Student: What chemical problem does this site on the gamma-glutamylcyclotransferase-like protein from Microplitis pose for a minibinder?

Target: MNGPMIMMETFLYFAYGSNMLSSRLLVANSTARYKDIACLQDYRLDFCGYTPVWEASPATIVEASGSHVWGVMWELNISDIKHLDGQEEVHVGNYKPLTVSVTTVDGKIFNCRTYKMTIDPEDNVPLDKLPDHRRPSLIYLKTVIKGALEHDLPKKYIENLNSTRHNGQEFPIPIGFEGFSDTWN

Starting binder: MAELTEIEREARDFLREVANSEGGVSAKTRAEARRLLGYFAAREAGIPSPVSEEELRSFFRKLFRV

The predicted pose of the binder on its target:
Amino acid sequence: MNGPMIMMETFLYFAYGSNMLSSRLLVANSTARYKDIACLQDYRLDFCGYTPVWEASPATIVEASGSHVWGVMWELNISDIKHLDGQEEVHVGNYKPLTVSVTTVDGKIFNCRTYKMTIDPEDNVPLDKLPDHRRPSLIYLKTVIKGALEHDLPKKYIENLNSTRHNGQEFPIPIGFEGFSDTWN
Amino acid sequence: MAELTEIEREARDFLREVANSEGGVSAKTRAEARRLLGYFAAREAGIPSPVSEEELRSFFRKLFRV
């Protein structure tokens, strides 16, 4: 007699921040499988909260009629939910899980698990005008942009990401957007 | 010496970026990134690593959101 049935039940995880980048997600979640890119309607991308490790704000999504968020669908095993919730600090109330409907470029609709900050940002301001306490770090933002580029998210969406005010960054050596600009040459 | 995969090289390069960053991460996080680079240094030298693969994965889980 063999062990339990080997067929694993899976779920879809919609990533819209740094977890869009394969080389980062797969280090922490080595069994994740890319599914597709997709768009979440009636939400906007924003930044708020504070992560001590970054000394800066991570990404979130906020319900916003008429706005949208692009991201990447990853397929994970159901057994990975606890680890993913742990990454998002669900048990201490940093992010909360939710199910959203996202639409692929070819029009297919999928229900995905995703996460949003438990407390929404106080105001809706353009990403290039984020106040000091809601700015991401340059490293985090660069990771988000690299993920967006890796999966060919819409160029106008990437341009808006690239305009985001961050809390860094200084010279003499910015970790600039060399990888980003390579695709424009 | 063991060759690193592309994903492993990118993970190493990211840890170097964190370890050498000026602002945007805590000193504790920079120190942890530097310690975890020992995994890759040991691998390249062909000696036992003082850092487990699971410690490396755990660190990446703490850094990345959504």
């Amino acid at each position: 007699m063999n062990g339990p049935m080997i067929m694993m039940e899976t779920f879809l995880y919609f990533a819209y921040g740094s977890n869009m980048l394969s080389s980062r997600l797969l280090v922490a979640n080595s069994t994740a499988r890319y599914k597709d890119i997709a768009c979440l309607q009636d939400y906007r991308l924003d930044f708020c909260g504070y992560t001590p490790v970054w000394e800066a704000s991570p990404a979130t999504i906020v319900e916003a009629s008429g706005s949208h968020v692009w991201g990447v669908m990853w397929e994970l095993n159901i057994s990975d939910i606890k680890h993913l919730d742990g990454q998002e600090e669900v048990h201490v109330g940093n992010y909360k899980p939710l199910t959203v409907s996202v639409t692929t470029v070819d029009g297919k609709i999928f229900n995905c698990r995703t996460y949003k900050m438990t407390i929404d940002p106080e105001d809706n301001v353009p990403l290039d005008k984020l106040p000091d306490h809601r700015r991401p770090s340059l490293i985090y933002l660069k990771t988000v942009i690299k993920g967006a580029l890796e999966h060919d998210l819409p160029k106008k969406y990437i341009e808006n990401l690239n305009s985001t005010r961050h809390n860094g960054q200084e010279f003499p050596i910015p970790i600039g957007f060399e990888g980003f600009s390579d695709t424009w040459n | 010496m063991a060759e690193l995969t592309e994903i492993e090289r990118e993970a190493r390069d990211f840890l170097r970026e964190v370890a050498n960053s000026e602002g945007g991460v805590s000193a504790k996080t920079r120190a942890e990134a530097r310690r975890l680079l020992g995994y890759f240094a040991a691998r390249e030298a062909g000696i036992p690593s003082p850092v487990s693969e699971e410690e490396l994965r755990s660190f990446f889980r703490k850094l990345f959101r959504v």

Tutor: It mixes greasy side chains with charges and exposed backbone, so a binder must cover nonpolar surface without stranding polar groups. All structures and outcomes here are computed, with nothing measured in a lab.

Student: What about V25Y/R61Y? Binder V25 rests on target W54, while R61 lies against target A28 and Q87, hydrogen bonding to A28's backbone.

Tutor: Computed binding goes down, and no reliable pose emerges. Either ring may fit poorly, but the effects cannot be separated.

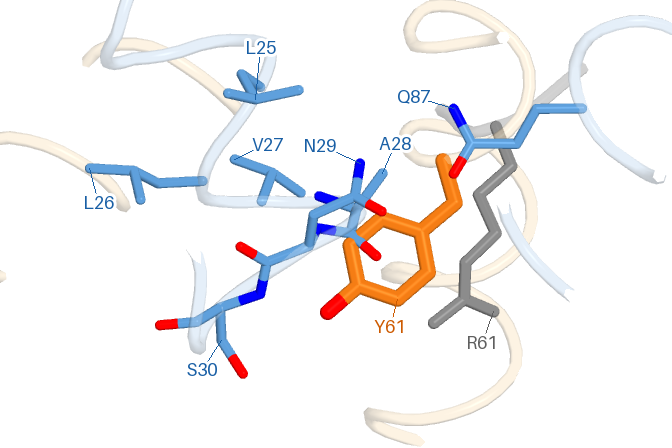
R61Y, with the variant overlaid on the earlier pose near target V27, A28 and Q87; old side chains are gray, new ones orange and target residues blue. Only one of the repeated predictions is pictured each time, with dashes for its possible hydrogen bonds; some don't hold up in repeat predictions, and the text doesn't count them.

Student: And I7H/V25Y/V66I? I7 touches target L26, and V25 target W54. Terminal V66 nestles among target Y16, A59, Y95 and Y115, making backbone hydrogen bonds.

Tutor: The modelled interaction gets much weaker, leaving the placement uncertain. Histidine may be too polar, or the larger side chains too crowded.

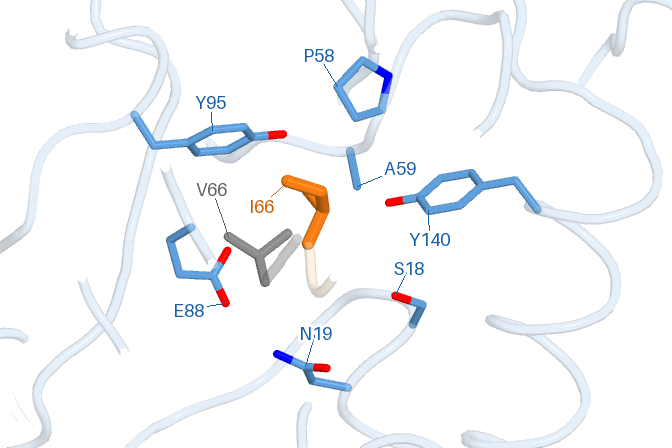
V66I near target A59, E88 and Y95.

Student: What of G23S/F64E? Binder G23 has no lasting contact, and F64 lies against target S18, R24 and T143.

Tutor: The calculation favors it, making it the running best. S23 grazes target G168, Q169 and F171, E64 rests against target R24, and R65 adds packing on target Y140. Glutamate may suit the positive arginine, though no salt bridge appears and the serine could contribute.

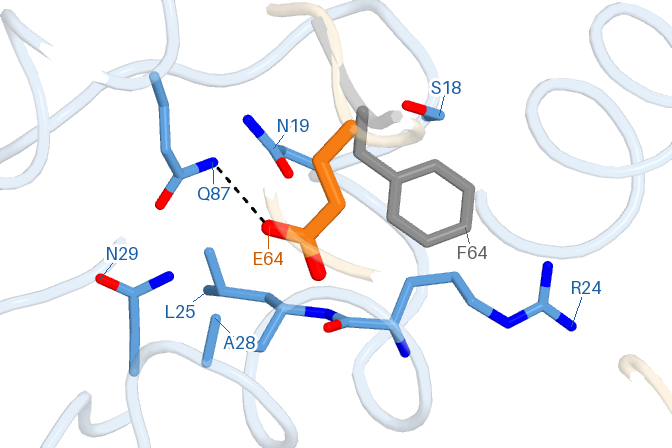
F64E near target S18 and R24.

Student: Then A45Q/E64F? A45, in the second helix, is off the interface, and E64 touches target R24.

Tutor: Computed binding goes down. F64 regains target S18 and T143, while R65 trades packing on target Y140 for E89. Q45 makes no steady contact. Glutamate may be preferable in this setting, unless glutamine affects the binder itself.

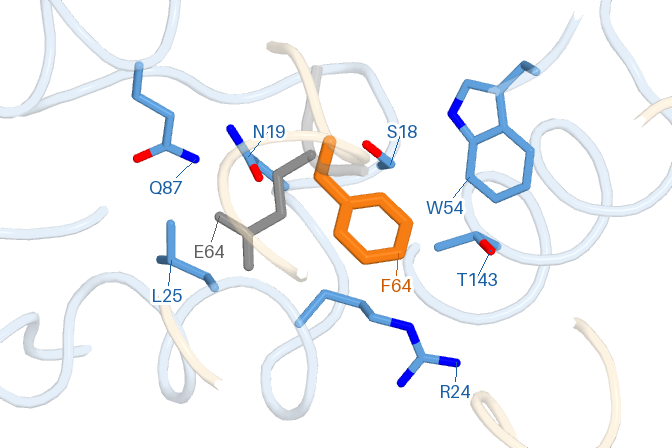
E64F near target S18, R24 and T143.

Student: How about I7E/E22R/K28E? I7 sits on target L26, E22 brushes target F171, and K28 has no steady partner.

Tutor: It is strongly disfavored by the calculation, without a trustworthy pose. A charge against leucine is plausibly costly, but two charge reversals come with it.

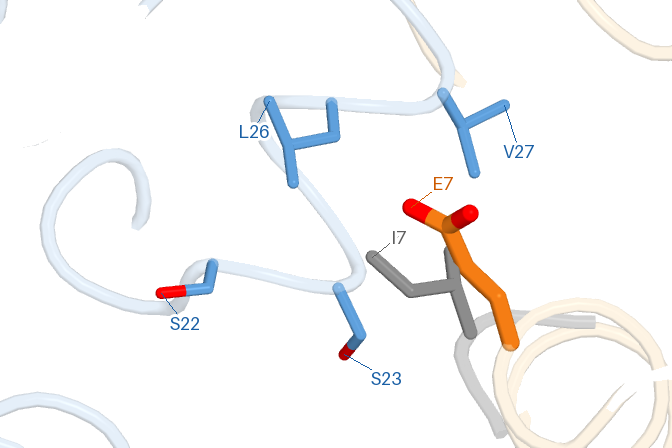
I7E near target L26 and V27.

Student: And A41S/L63A/E64F? A41 is off the interface, L63 ends the third helix against target V53 and W54, and E64 meets target R24.

Tutor: The modelled interaction gets stronger, giving a new running best. A63 keeps both partners and the backbone hydrogen bond to target W54. F64 now reaches W54 as well as target S18, R24 and T143, and binder F59 meets target V53. S41 stays clear. Perhaps the smaller alanine lets both rings settle, which could explain why phenylalanine fares differently here.

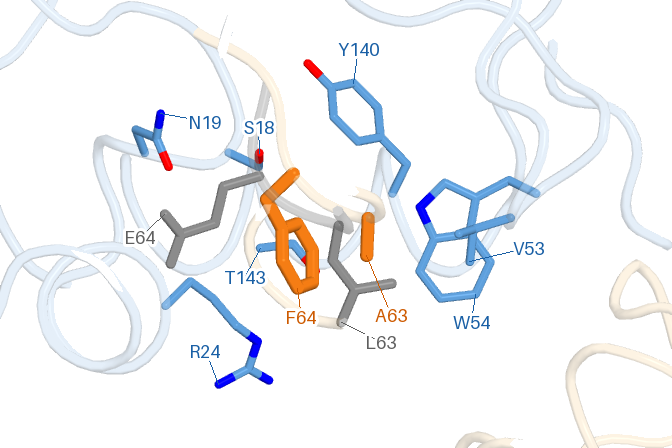
E64F and L63A near target R24, V53 and W54.

Student: What about S23L/F60I/F64Q? Binder S23 skims target Q169, F60 covers target R24 and V27, and F64 has the partners just described.

Tutor: Computed binding is essentially unchanged, so the running best stays. L23 grazes target G168 and W184, I60 keeps only target V27, and Q64 hydrogen bonds to target S18 and R24. Those bonds may offset the lost aromatic packing.

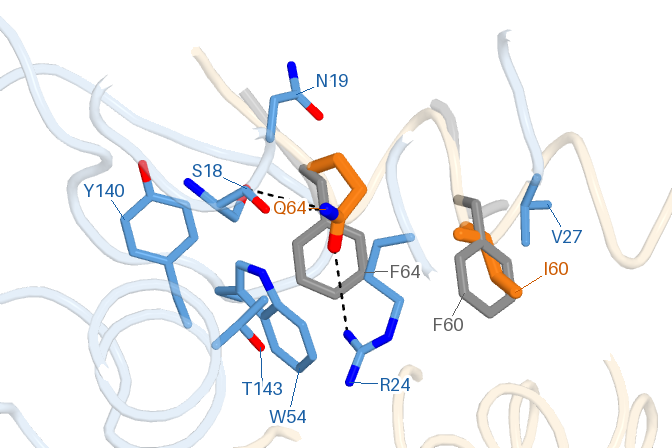
F64Q and F60I near target S18, R24 and V27.

Student: And E17N/S21G? In the running best, E17 only brushes target K142, and S21 target I139.

Tutor: Computed binding goes up, and both replacements carry forward. N17 lightly touches target W184 and N185, while G21 has no steady contact. Binder T29 gains target W54, and F64's backbone hydrogen bonds to target Q87. Glycine's flexibility might help the binder settle, but neither replacement is isolated.

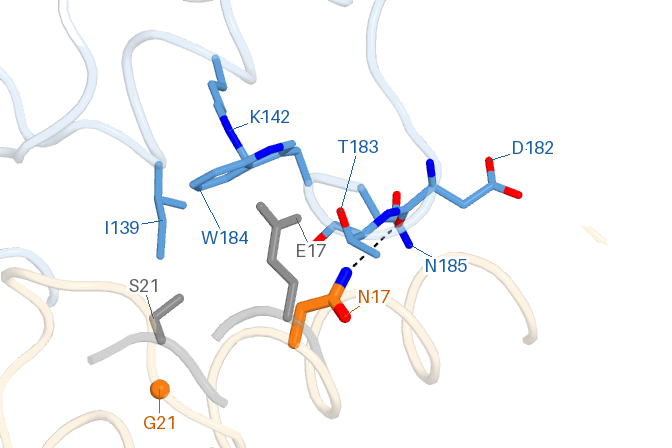
E17N and S21G near target I139, K142, W184 and N185.

Student: What does I7Q/F14H/S26G do? I7 lies along target S23, L26 and V27, and F14 against target R24, W54, I139 and N185. S26 grazes target E55.

Tutor: The modelled interaction becomes far weaker, with no dependable pose. Making two greasy first-helix residues polar probably undermines their packing.

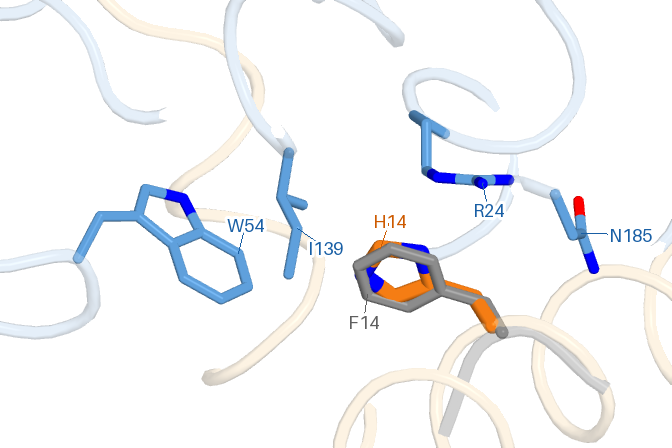
F14H, with the variant overlaid on the earlier pose near target R24, W54 and I139.

Student: And F14W/R57S/R65E? F14 has those same partners, and R57 skims target V27 and A28. R65 forms a salt bridge with target E89 and hydrogen bonds to target Q87's backbone.

Tutor: The calculation heavily disfavors it and cannot place it with confidence. Glutamate would face the acidic target E88 and E89, so repulsion is plausible, though tryptophan's bulk may also matter.

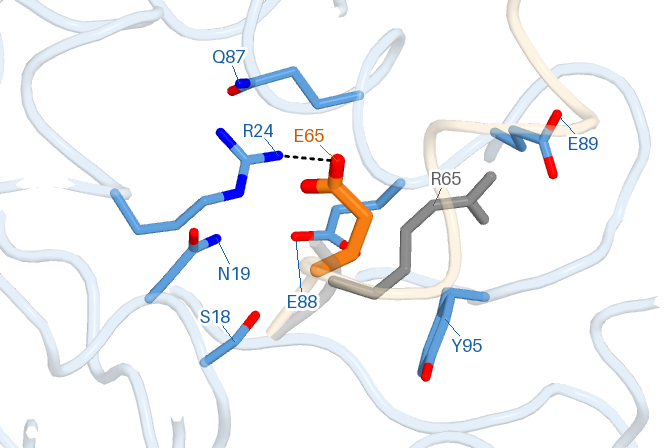
R65E near target Q87, E88 and E89.

Student: What of E10R/N17R? E10 hydrogen bonds to target S23, and N17 brushes target W184 and N185.

Tutor: Computed binding drops steeply. The pose shifts: R10 bonds to target I175's backbone, R17 meets target F171, and I7 loses target L26 and V27. The new contacts apparently cannot replace the first helix's original seating.

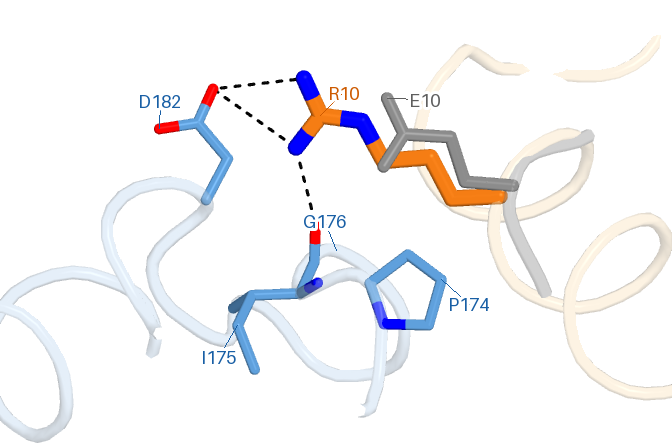
E10R near target P174 and I175, with the old binder overlaid on the new pose.

Student: How about N17E/A63L? N17 skims target W184 and N185, and A63 sits on target V53 and W54.

Tutor: The modelled interaction gets much weaker. E17 packs against target I139 and forms a salt bridge with target K142, and L63 keeps alanine's partners. However, binder V18 and T29 lose W54, and I7 loses target V27. Leucine may hold neighboring residues away from the tryptophan.

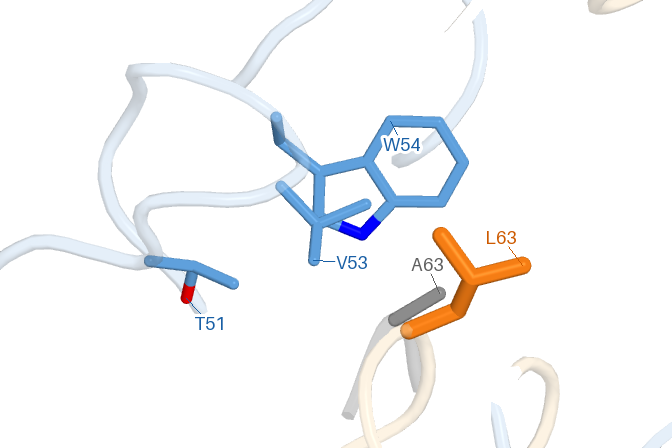
A63L near target V53 and W54.

Student: And D13E/A63L/F64L? D13 grazes target N185, A63 touches target V53 and W54, and F64 spans target S18, R24, W54 and T143.

Tutor: Computed binding falls sharply, and the pose is unreliable. Leucine at 63 is again a suspect, while leucine at 64 offers neither a ring nor a polar tip.

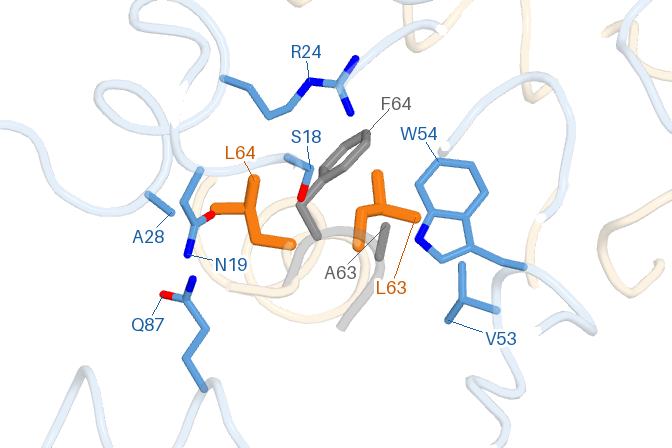
F64L and A63L near target R24, V53 and W54.

Student: What about A11W/T29M? A11 brushes target V27. T29, in the second helix, rests on target V53 and W54 and hydrogen bonds to V53's backbone.

Tutor: This variant is strongly disfavored by the calculation. W11 packs on V27 and bonds to target S23's backbone, but I7 loses V27. M29 keeps only packing on V53. Losing threonine's hydroxyl and crowding I7 could both contribute.

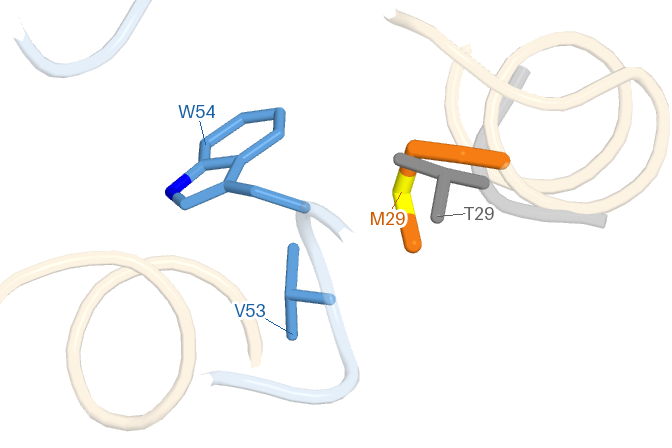
T29M near target V53 and W54.

Student: And I7V/V18A? I7 contacts target S23, L26 and V27, while V18 touches target W54.

Tutor: Computed binding goes down a long way. V7 keeps L26 and V27, A18 loses steady contact, and V66 loses target Y115. The shorter side chains probably leave the first helix underpacked.

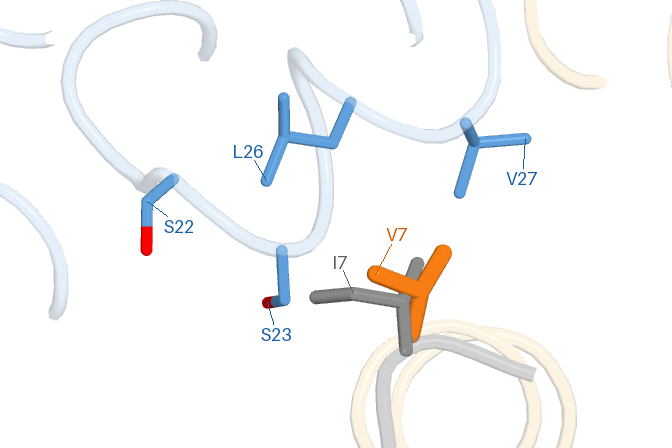
I7V near target S23, L26 and V27.

Student: What of E22M/A63R? Loop residue E22 grazes target I139, and A63 lies against target V53 and W54.

Tutor: The modelled interaction weakens greatly, with no credible pose. A long, charged arginine seems ill suited to this nonpolar spot, but methionine may share responsibility.

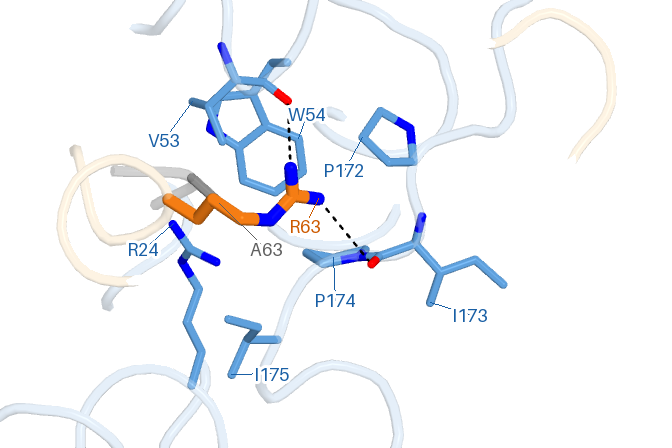
A63R near target V53 and W54.

Student: And E22M/K62H? E22 skims target I139, and K62 skims target T51 and V53.

Tutor: Computed binding is far lower. M22 packs against target I139 and F171, and H62 makes only glancing contacts. T29 loses target W54, and V66 loses target Y115. The contacts do not explain so large a drop.

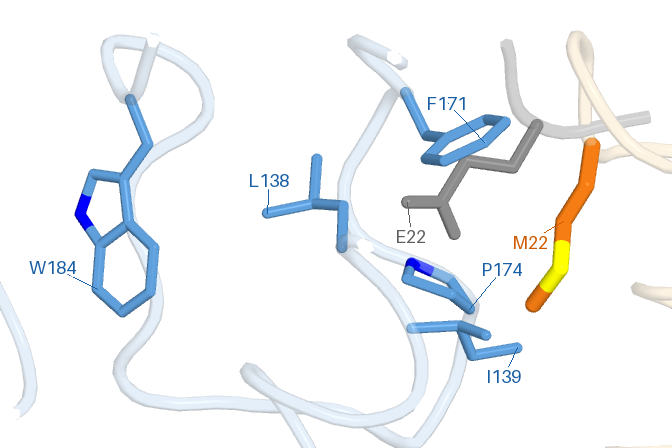
E22M near target I139 and F171.

Student: Which design comes out best overall?

Tutor: The one carrying E17N/S21G/G23S/A41S/L63A. Its modelled interface is confident, and its predicted binding is far stronger than the start's.

Final binder: MAELTEIEREARDFLRNVANGESGVSAKTRAEARRLLGYFSAREAGIPSPVSEEELRSFFRKAFRV

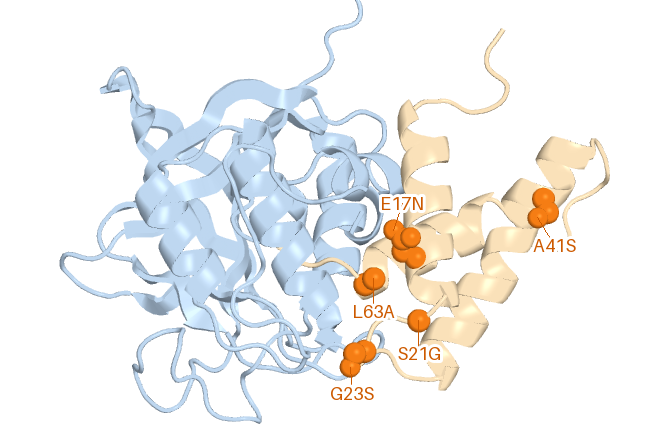
The final complex, with the target pale blue, the binder pale orange and side chains differing from the start as orange spheres.

Student: So what does this target want from a binder?

Tutor: With the caution that replacements always come in groups, the predictions favor nonpolar I7 against target L26 and V27, and E10 bonded to target S23. Around target V53 and W54, they favor F14, V18 and F59, a hydroxyl-bearing T29 and a small A63.

Binder F60 and F64 cover target R24, although polar residues at 64 can also serve. Positive R65 pairs with target E89, and compact V66 fits among the target's tyrosines while its backbone makes hydrogen bonds. The favored design also has neutral N17 and flexible G21.

The calculations argue against polar residues at 7, shrinking 7 and 18 together, bulk at 63, methionine at 22 and charge reversal at 10 or 65. Even a new salt bridge or greasy contact is disfavored in variants that lose packing around target W54.